The target is the ribosomal subunit interface protein of Candidatus Yanofskybacteria, or possibly one domain of it.

Target sequence: MKIIIYGKNIELTDSIKIYVNDKVGSTAKMLSDKDDKLAEARVEVGLPSKHHKSGEVFYAEINLSIGSKLFRANEKHIDLHSAIVQSVDELKRQLRKERDKELSKRRP

The binder is a helical miniprotein of 63 residues.

Starting sequence: MSLFKRLMKKYGLSEEDVYKGLSKLNGMNRKQFDYFYKKLNEDPSFSEKHLEAIMKDVKRALQ

Modelled complex:
Amino acid sequence: MKIIIYGKNIELTDSIKIYVNDKVGSTAKMLSDKDDKLAEARVEVGLPSKHHKSGEVFYAEINLSIGSKLFRANEKHIDLHSAIVQSVDELKRQLRKERDKELSKRRP
Amino acid sequence: MSLFKRLMKKYGLSEEDVYKGLSKLNGMNRKQFDYFYKKLNEDPSFSEKHLEAIMKDVKRALQ
Repeated sequence: MKIIIYGKNIELTDSIKIYVNDKVGSTAKMLSDKDDKLAEARVEVGLPSKHHKSGEVFYAEINLSIGSKLFRANEKHIDLHSAIVQSVDELKRQLRKERDKELSKRRP
Repeated sequence: MSLFKRLMKKYGLSEEDVYKGLSKLNGMNRKQFDYFYKKLNEDPSFSEKHLEAIMKDVKRALQ
């Protein structure tokens, strides 16, 4: 799985890169070896704007492409790390749903 | 003592230092920091590698 990380209105620090790679990379375990080689995750993390920061929440958006398939998650939280985890959890839910749909086509 | 507080001691960083550093890096206000700081001390899912990277980021931000 290839992971590309963008920061929006924040500094994309080494700690954020490590966390995103760890949490987003964990979704690769749900993929076949073939799909893992095709997978590209584009991750955007940060703040909606640099305009007045009072009351702003962080967001994390993940766009995962696997060949022609596209999966997207976008979550907001007062804590950036929680937004990342929530987006990963939603992505995992979508991947499970896709796997279950594929298995039901093969079930006798 | 939590792993995060042990690392803070190792790097010579106070709670206020971590707040100032993170505020500078990503605009975190005090309420957001208090929430995150509690998680850093209570949630065992944060790896030592990630916690050390936070300390290094804070040190660079305060230089």

The site on the target combines a loop carrying Ile10, Glu11 and Thr13, the helix running through Asp14 to Tyr19, the region from His52 to Phe58, and the stretch from His77 to Ser82. All structures and outcomes here come from computation, and none from experiment. Each candidate is made from the working design, the best so far, and compared with it.

## Candidate 1

Q: Would Y35F+A53L disrupt binding to the target?

A: Yes, binding is predicted to weaken. In binder helix 3, Phe35 lies against the target's His77, Ile78 and Asp79, as tyrosine does. In helix 4, Leu53 keeps alanine's contact with target Ser15 and reaches Ile18, which binder Lys49 stops touching. The lost hydroxyl or the added bulk could be responsible, and neither mutation is kept.

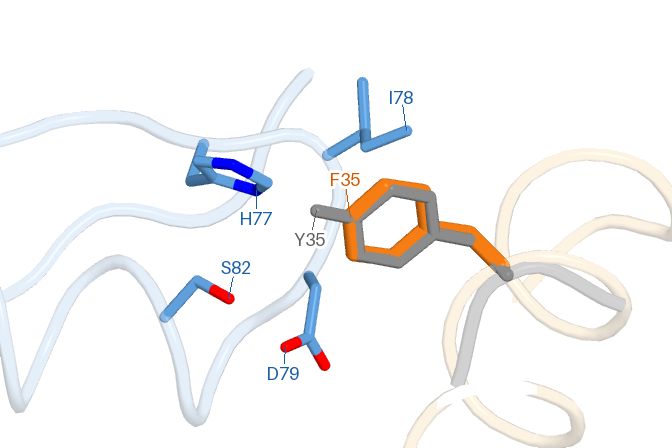
Y35F beside target His77, Ile78, Asp79 and Ser82, with the old side chain gray, the new one orange and target residues blue. Here and below, any dashes link polar atoms that lie close in one sampled model; only those that persist from model to model count as bonds in the text.

## Candidate 2

Q: Is binding gained or reduced with N26L?

A: Gained, according to the prediction. Asn26, in binder helix 2, rests against the target's Ile10 and Phe58. Leucine touches both and adds Ile16, while binder Asn29 picks up target Ser54. A nonpolar side chain probably suits this hydrophobic patch better than a polar amide. N26L enters the working design.

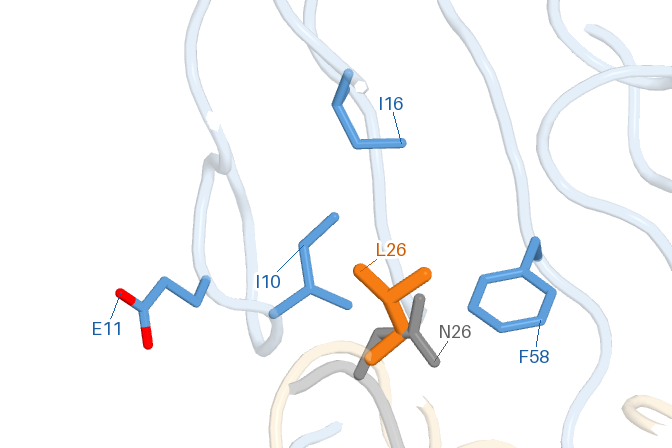
N26L with target Ile10, Glu11, Ile16 and Phe58.

## Candidate 3

Q: Would the Y35A+R60K variant be preferred over the working design for engaging the target?

A: No, the working design is predicted to bind far better. Alanine is too short to replace binder Tyr35 against the target's His77, Ile78 and Asp79. In helix 4, Lys60 keeps arginine's charge but loses its salt bridge to target Asp14. Binder His50 also loses its hydrogen bond to target His81. Either mutation could contribute, and both are dropped.

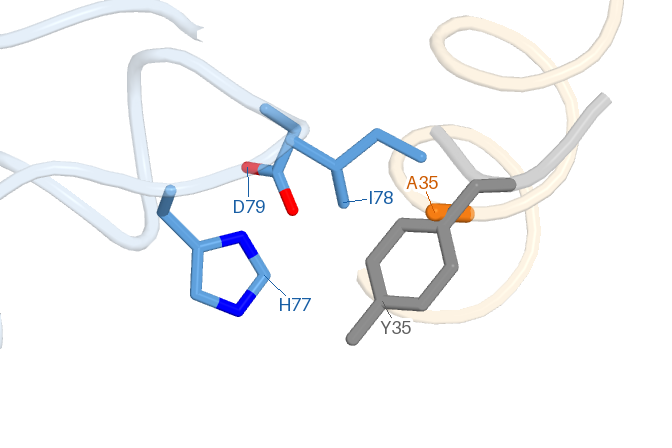
Y35A with target His77, Ile78 and Asp79.

## Candidate 4

Q: What impact does Q32E+R60Y have on binding strength?

A: Predicted binding strength decreases. In binder helix 3, Glu32 trades glutamine's hydrogen bond to the target's Glu56 backbone for one to His52, and also touches Phe58 and Ile78. Tyr60 gives up the salt bridge to target Asp14 and finds no lasting partner. Binder Leu26 and Met28 both leave Phe58. These losses seem to outweigh the new contacts, and the pair is discarded.

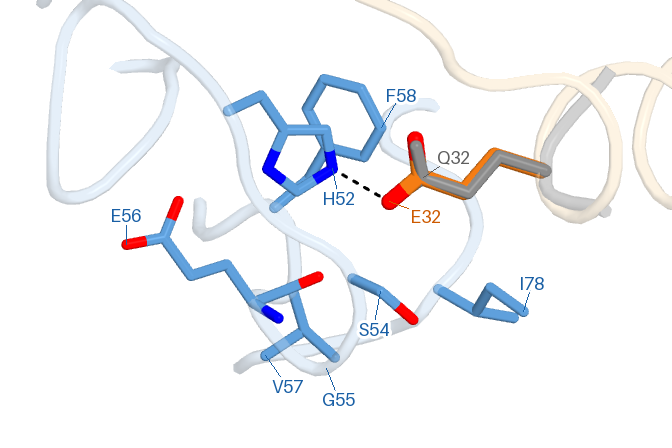
Q32E among target residues including His52, Glu56, Phe58 and Ile78.

## Candidate 5

Q: Would the binder bind better or worse after D57N?

A: Much worse, the prediction indicates. Asp57, in binder helix 4, hydrogen bonds to the target's Thr13 and Ser15, including the Ser15 backbone, despite lying near the like-charged Asp14. With asparagine, the binder cannot be placed reliably, so its new contacts are unknown. A carboxylate is well suited to accepting hydrogen bonds at the start of a helix, which may be why a neutral amide is a poor substitute. Asp57 stays.

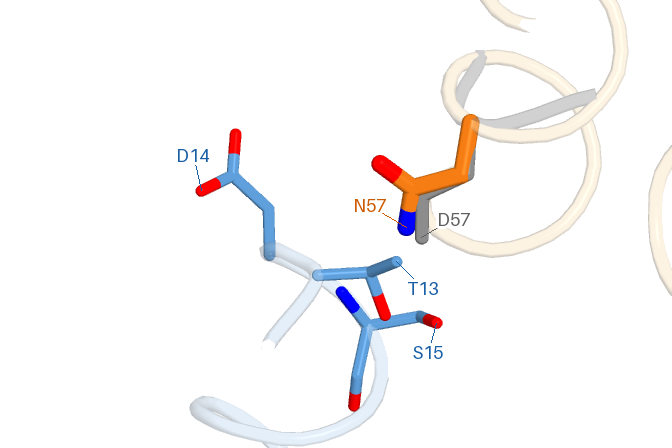
D57N, overlaid on the earlier design's pose, with target Thr13, Asp14 and Ser15.

## Candidate 6

Q: Would Q32N+H50F disrupt binding to the target?

A: No, it is predicted to enhance binding. Binder Asn32 hydrogen bonds to the backbone of target Ile78 instead of Glu56, and touches Phe58, which binder Leu26 leaves. In helix 4, Phe50 gives up histidine's hydrogen bonds to the target's Ser15 backbone and His81, and nestles against Ser15, Tyr19 and His81. Binder Phe36 gains target Asp79, while Phe46 loses His81. The new backbone bond, the nonpolar packing or both may help. Both mutations are carried forward.

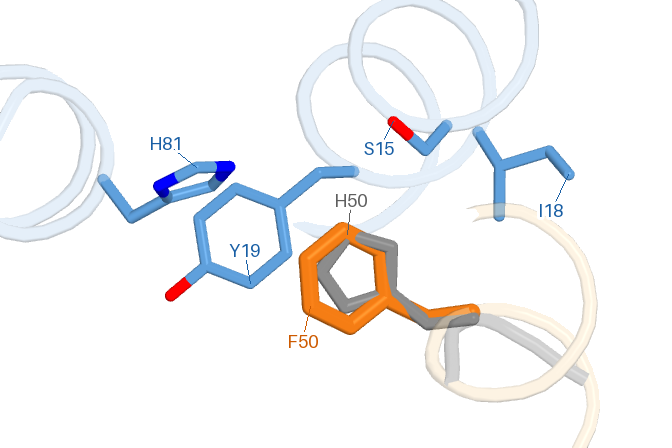
H50F with target Ser15, Ile18, Tyr19 and His81.

## Candidate 7

Q: Is binding gained or reduced with F36W?

A: Reduced, in the model. Phe36, in binder helix 3, sits against the target's Asp79 and His81, and tryptophan touches the same residues. The contacts do not explain the decline, though the larger ring may fit less comfortably. Phe36 remains.

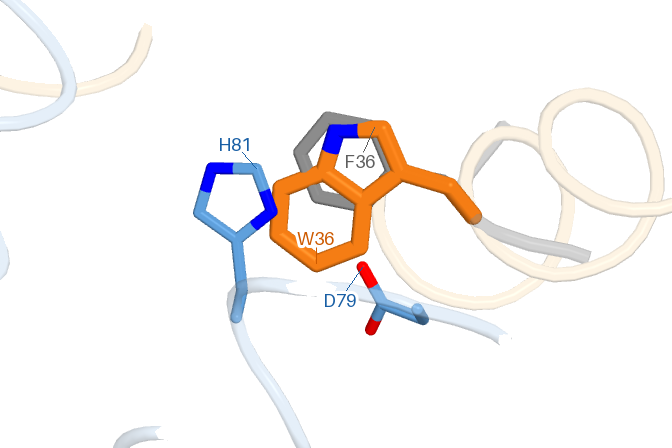
F36W with target Asp79 and His81.

## Candidate 8

Q: Would the L26F+K39I variant be preferred over the working design?

A: No, the working design is expected to bind much better. Binder Phe26 keeps target Ile16 but exchanges Ile10 for Thr13, and neighboring Leu25 loses its backbone hydrogen bond to target Glu11. In helix 3, nonpolar Ile39 cannot reproduce lysine's salt bridge to target Asp79 or hydrogen bond to Ser82. Binder Met28 also leaves Phe58. With separate parts of the interface disturbed, the blame cannot be divided, and neither mutation is kept.

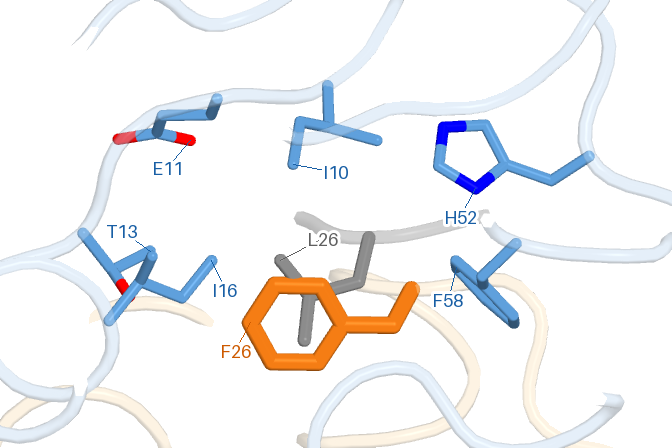
L26F among target residues including Ile10, Glu11, Thr13 and Ile16.

## Candidate 9

Q: How does F36Y affect binding strength?

A: Computed binding strength falls sharply. Binder Tyr36 still touches the target's Asp79 and His81, and even adds a hydrogen bond to His81. Elsewhere, binder Leu25 loses its backbone bond to Glu11, Leu26 moves from Ile16 to Phe58, and Asn32 leaves Phe58. Accommodating the hydroxyl may shift the binder at a cost greater than the new bond repays. The mutation is dropped.

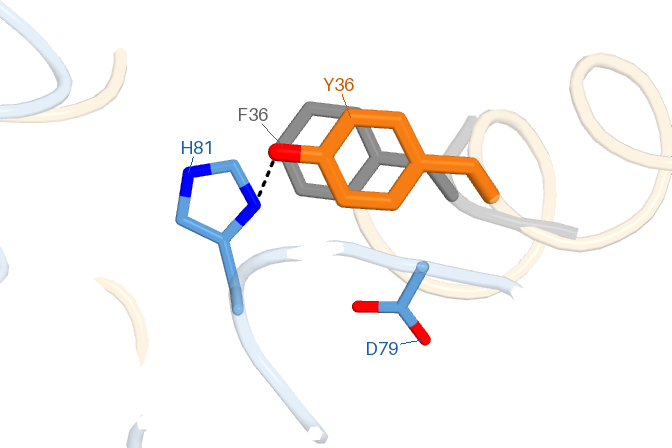
F36Y with target Asp79 and His81.

## Candidate 10

Q: Would the binder bind better or worse after F36I?

A: Far worse, by prediction. Binder Ile36 also touches the target's Asp79 and His81, so the contacts offer no explanation. Taken with tryptophan and tyrosine, this suggests that the position needs the particular size and flat shape of phenylalanine, which is retained.

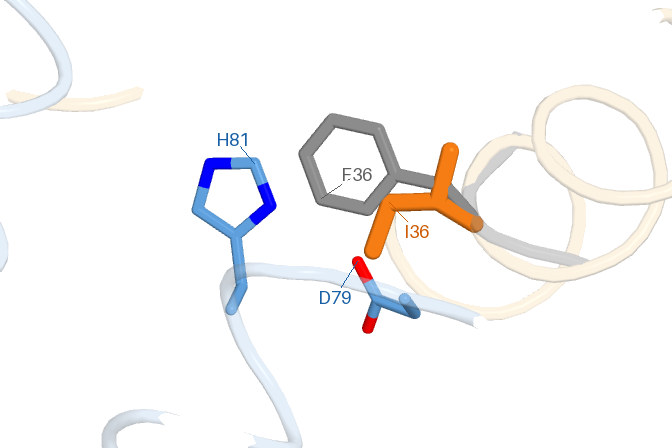
F36I with target Asp79 and His81.

## Candidate 11

Q: Would M28F+Y35F disrupt binding to the target?

A: Yes, predicted binding is severely disrupted. Phe28, in a binder loop, touches target Phe58 as methionine does, and Phe35 keeps His77, Ile78 and Asp79. However, binder Leu25 no longer rests against Glu11, nor Leu26 against Ile16. Y35F is shared with candidate 1, which hints that the hydroxyl matters, but neither candidate isolates it. Both mutations are set aside.

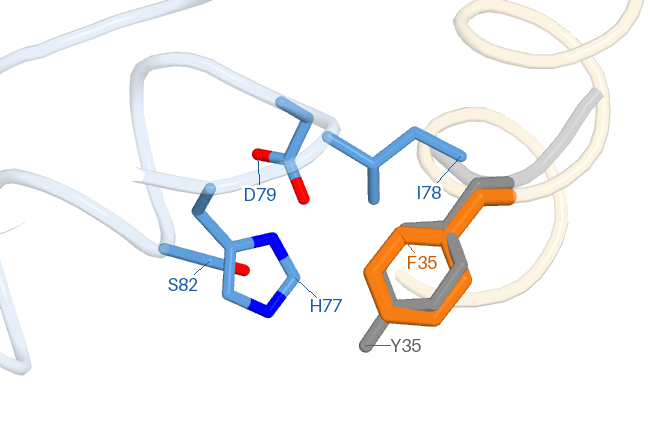
Y35F with target His77, Ile78, Asp79 and Ser82.

## Candidate 12

Q: Is binding gained or reduced with F50L?

A: Neither; predicted binding is about the same. Binder Leu50 keeps the target's Ser15 and Tyr19 but loses His81, which binder Phe46 now touches. Binder Lys49 leaves Ile18. An aromatic ring seems dispensable here, perhaps because Phe46 compensates. The working design keeps Phe50.

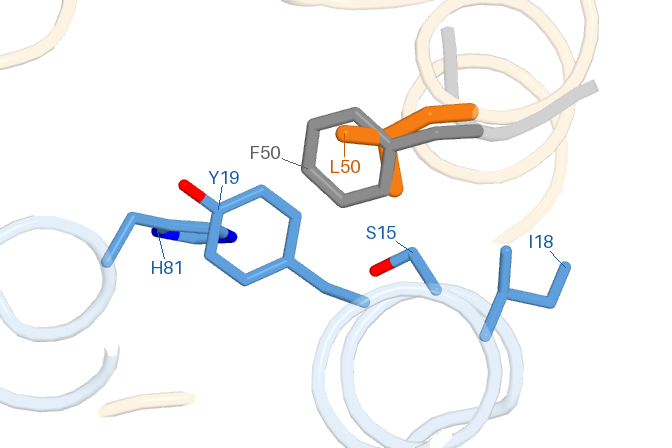
F50L with target Ser15, Ile18, Tyr19 and His81.

## Candidate 13

Q: Would the I54V variant be preferred over the working design?

A: Yes, it is predicted to bind better. Position 54, in binder helix 4, only grazes target Ser15 with either side chain, so the contacts do not account for the gain. Removing a methyl group might let the helix settle more comfortably. I54V joins the working design.

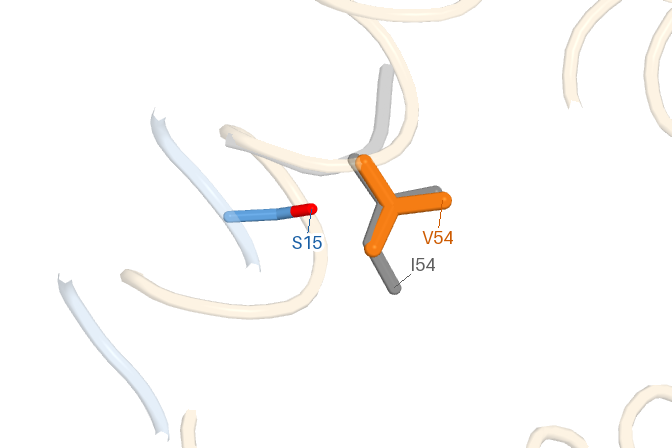
I54V with target Ser15.

## Candidate 14

Q: What does L25Y do to binding strength?

A: Predicted binding strength is essentially unaffected. In binder helix 2, Tyr25 lies against the target's Glu11 and Thr13 just as leucine does, and keeps the backbone-to-backbone hydrogen bond with Glu11. That bond needs no particular side chain, which may explain the tolerance. Leu25 stays.

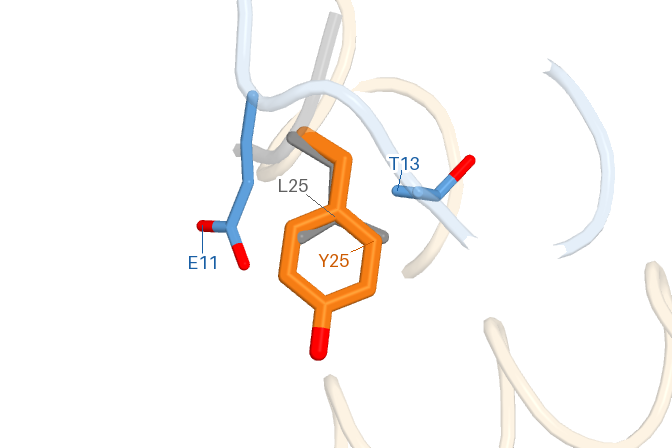
L25Y with target Glu11 and Thr13.

## Candidate 15

Q: Would the binder bind better or worse after Y35L?

A: Worse, the model suggests. Binder Tyr35 spans the target's His77, Ile78 and Asp79, whereas leucine merely brushes Ile78. Binder Leu25 also loses Glu11, backbone bond included, and Leu26 loses Ile10. Leucine probably lacks the reach and flat face to cover this surface, and it is not adopted.

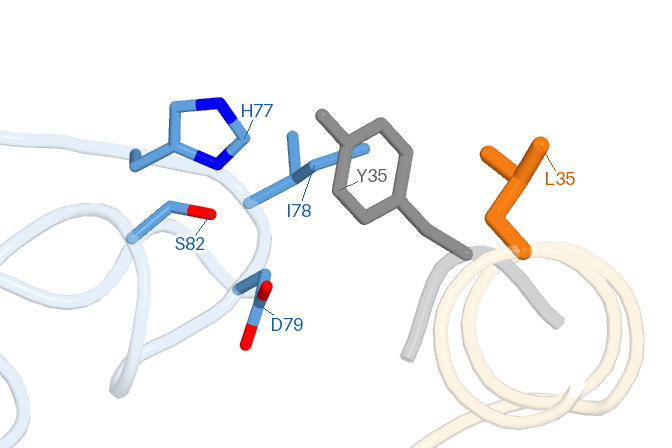
Y35L with target His77, Ile78, Asp79 and Ser82.

## Candidate 16

Q: Would Y35H disrupt binding to the target?

A: Yes, weaker binding is predicted. Binder His35 holds on to target Ile78 but loses tyrosine's contacts with His77 and Asp79. The smaller ring apparently covers too little of the surface, so Tyr35 stays.

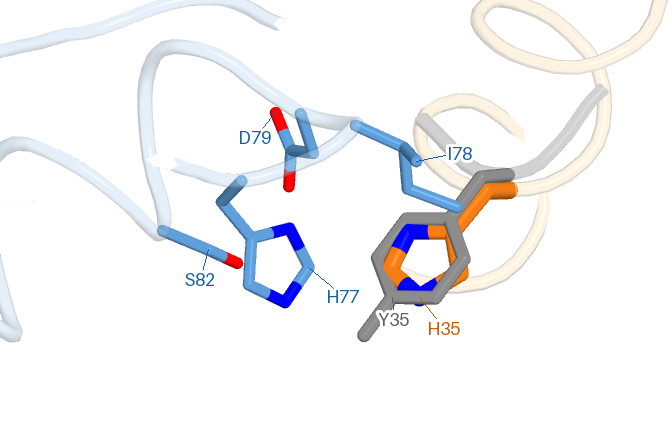
Y35H with target His77, Ile78, Asp79 and Ser82.

## What the target wants

The best design is candidate 13, which carries N26L+Q32N+H50F+I54V. It is predicted to bind far better than the starting design, and its interface is modelled with confidence.

Final sequence: MSLFKRLMKKYGLSEEDVYKGLSKLLGMNRKNFDYFYKKLNEDPSFSEKFLEAVMKDVKRALQ

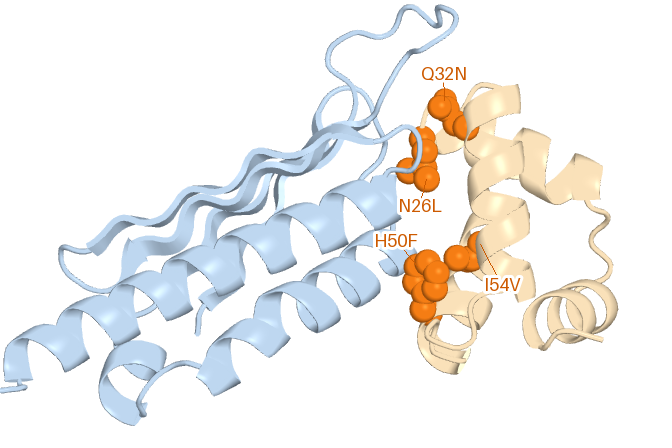
The final complex, with the target pale blue, the binder pale orange and side chains that differ from the start as orange spheres.

The predictions favor nonpolar packing framed by well-placed polar contacts. The clearest single-mutation evidence supports binder Leu26 against the target's Ile10 and Ile16, Tyr35 across His77 to Asp79, Phe36 against Asp79 and His81, and Asp57 hydrogen bonding to Thr13 and Ser15. Valine is favored over isoleucine at binder position 54, for reasons that remain unclear.

Binder Asn32, bonded to the target's Ile78 backbone, and Phe50, against Ser15, Tyr19 and His81, are favored as a pair, although leucine serves about as well at 50. Position 25 accepts leucine or tyrosine while its backbone bonds to target Glu11. Positive charges appear worth keeping at binder Lys39, opposite Asp79, and Arg60, which pairs with Asp14 initially and Glu11 in the final design, though both are only changed alongside other mutations.

The predictions argue against shrinking Tyr35, neutralizing Asp57 with asparagine, or replacing Phe36 with tryptophan, tyrosine or isoleucine. They also discourage judging a mutation by its own contacts alone, since an added hydrogen bond can come with losses elsewhere in the interface.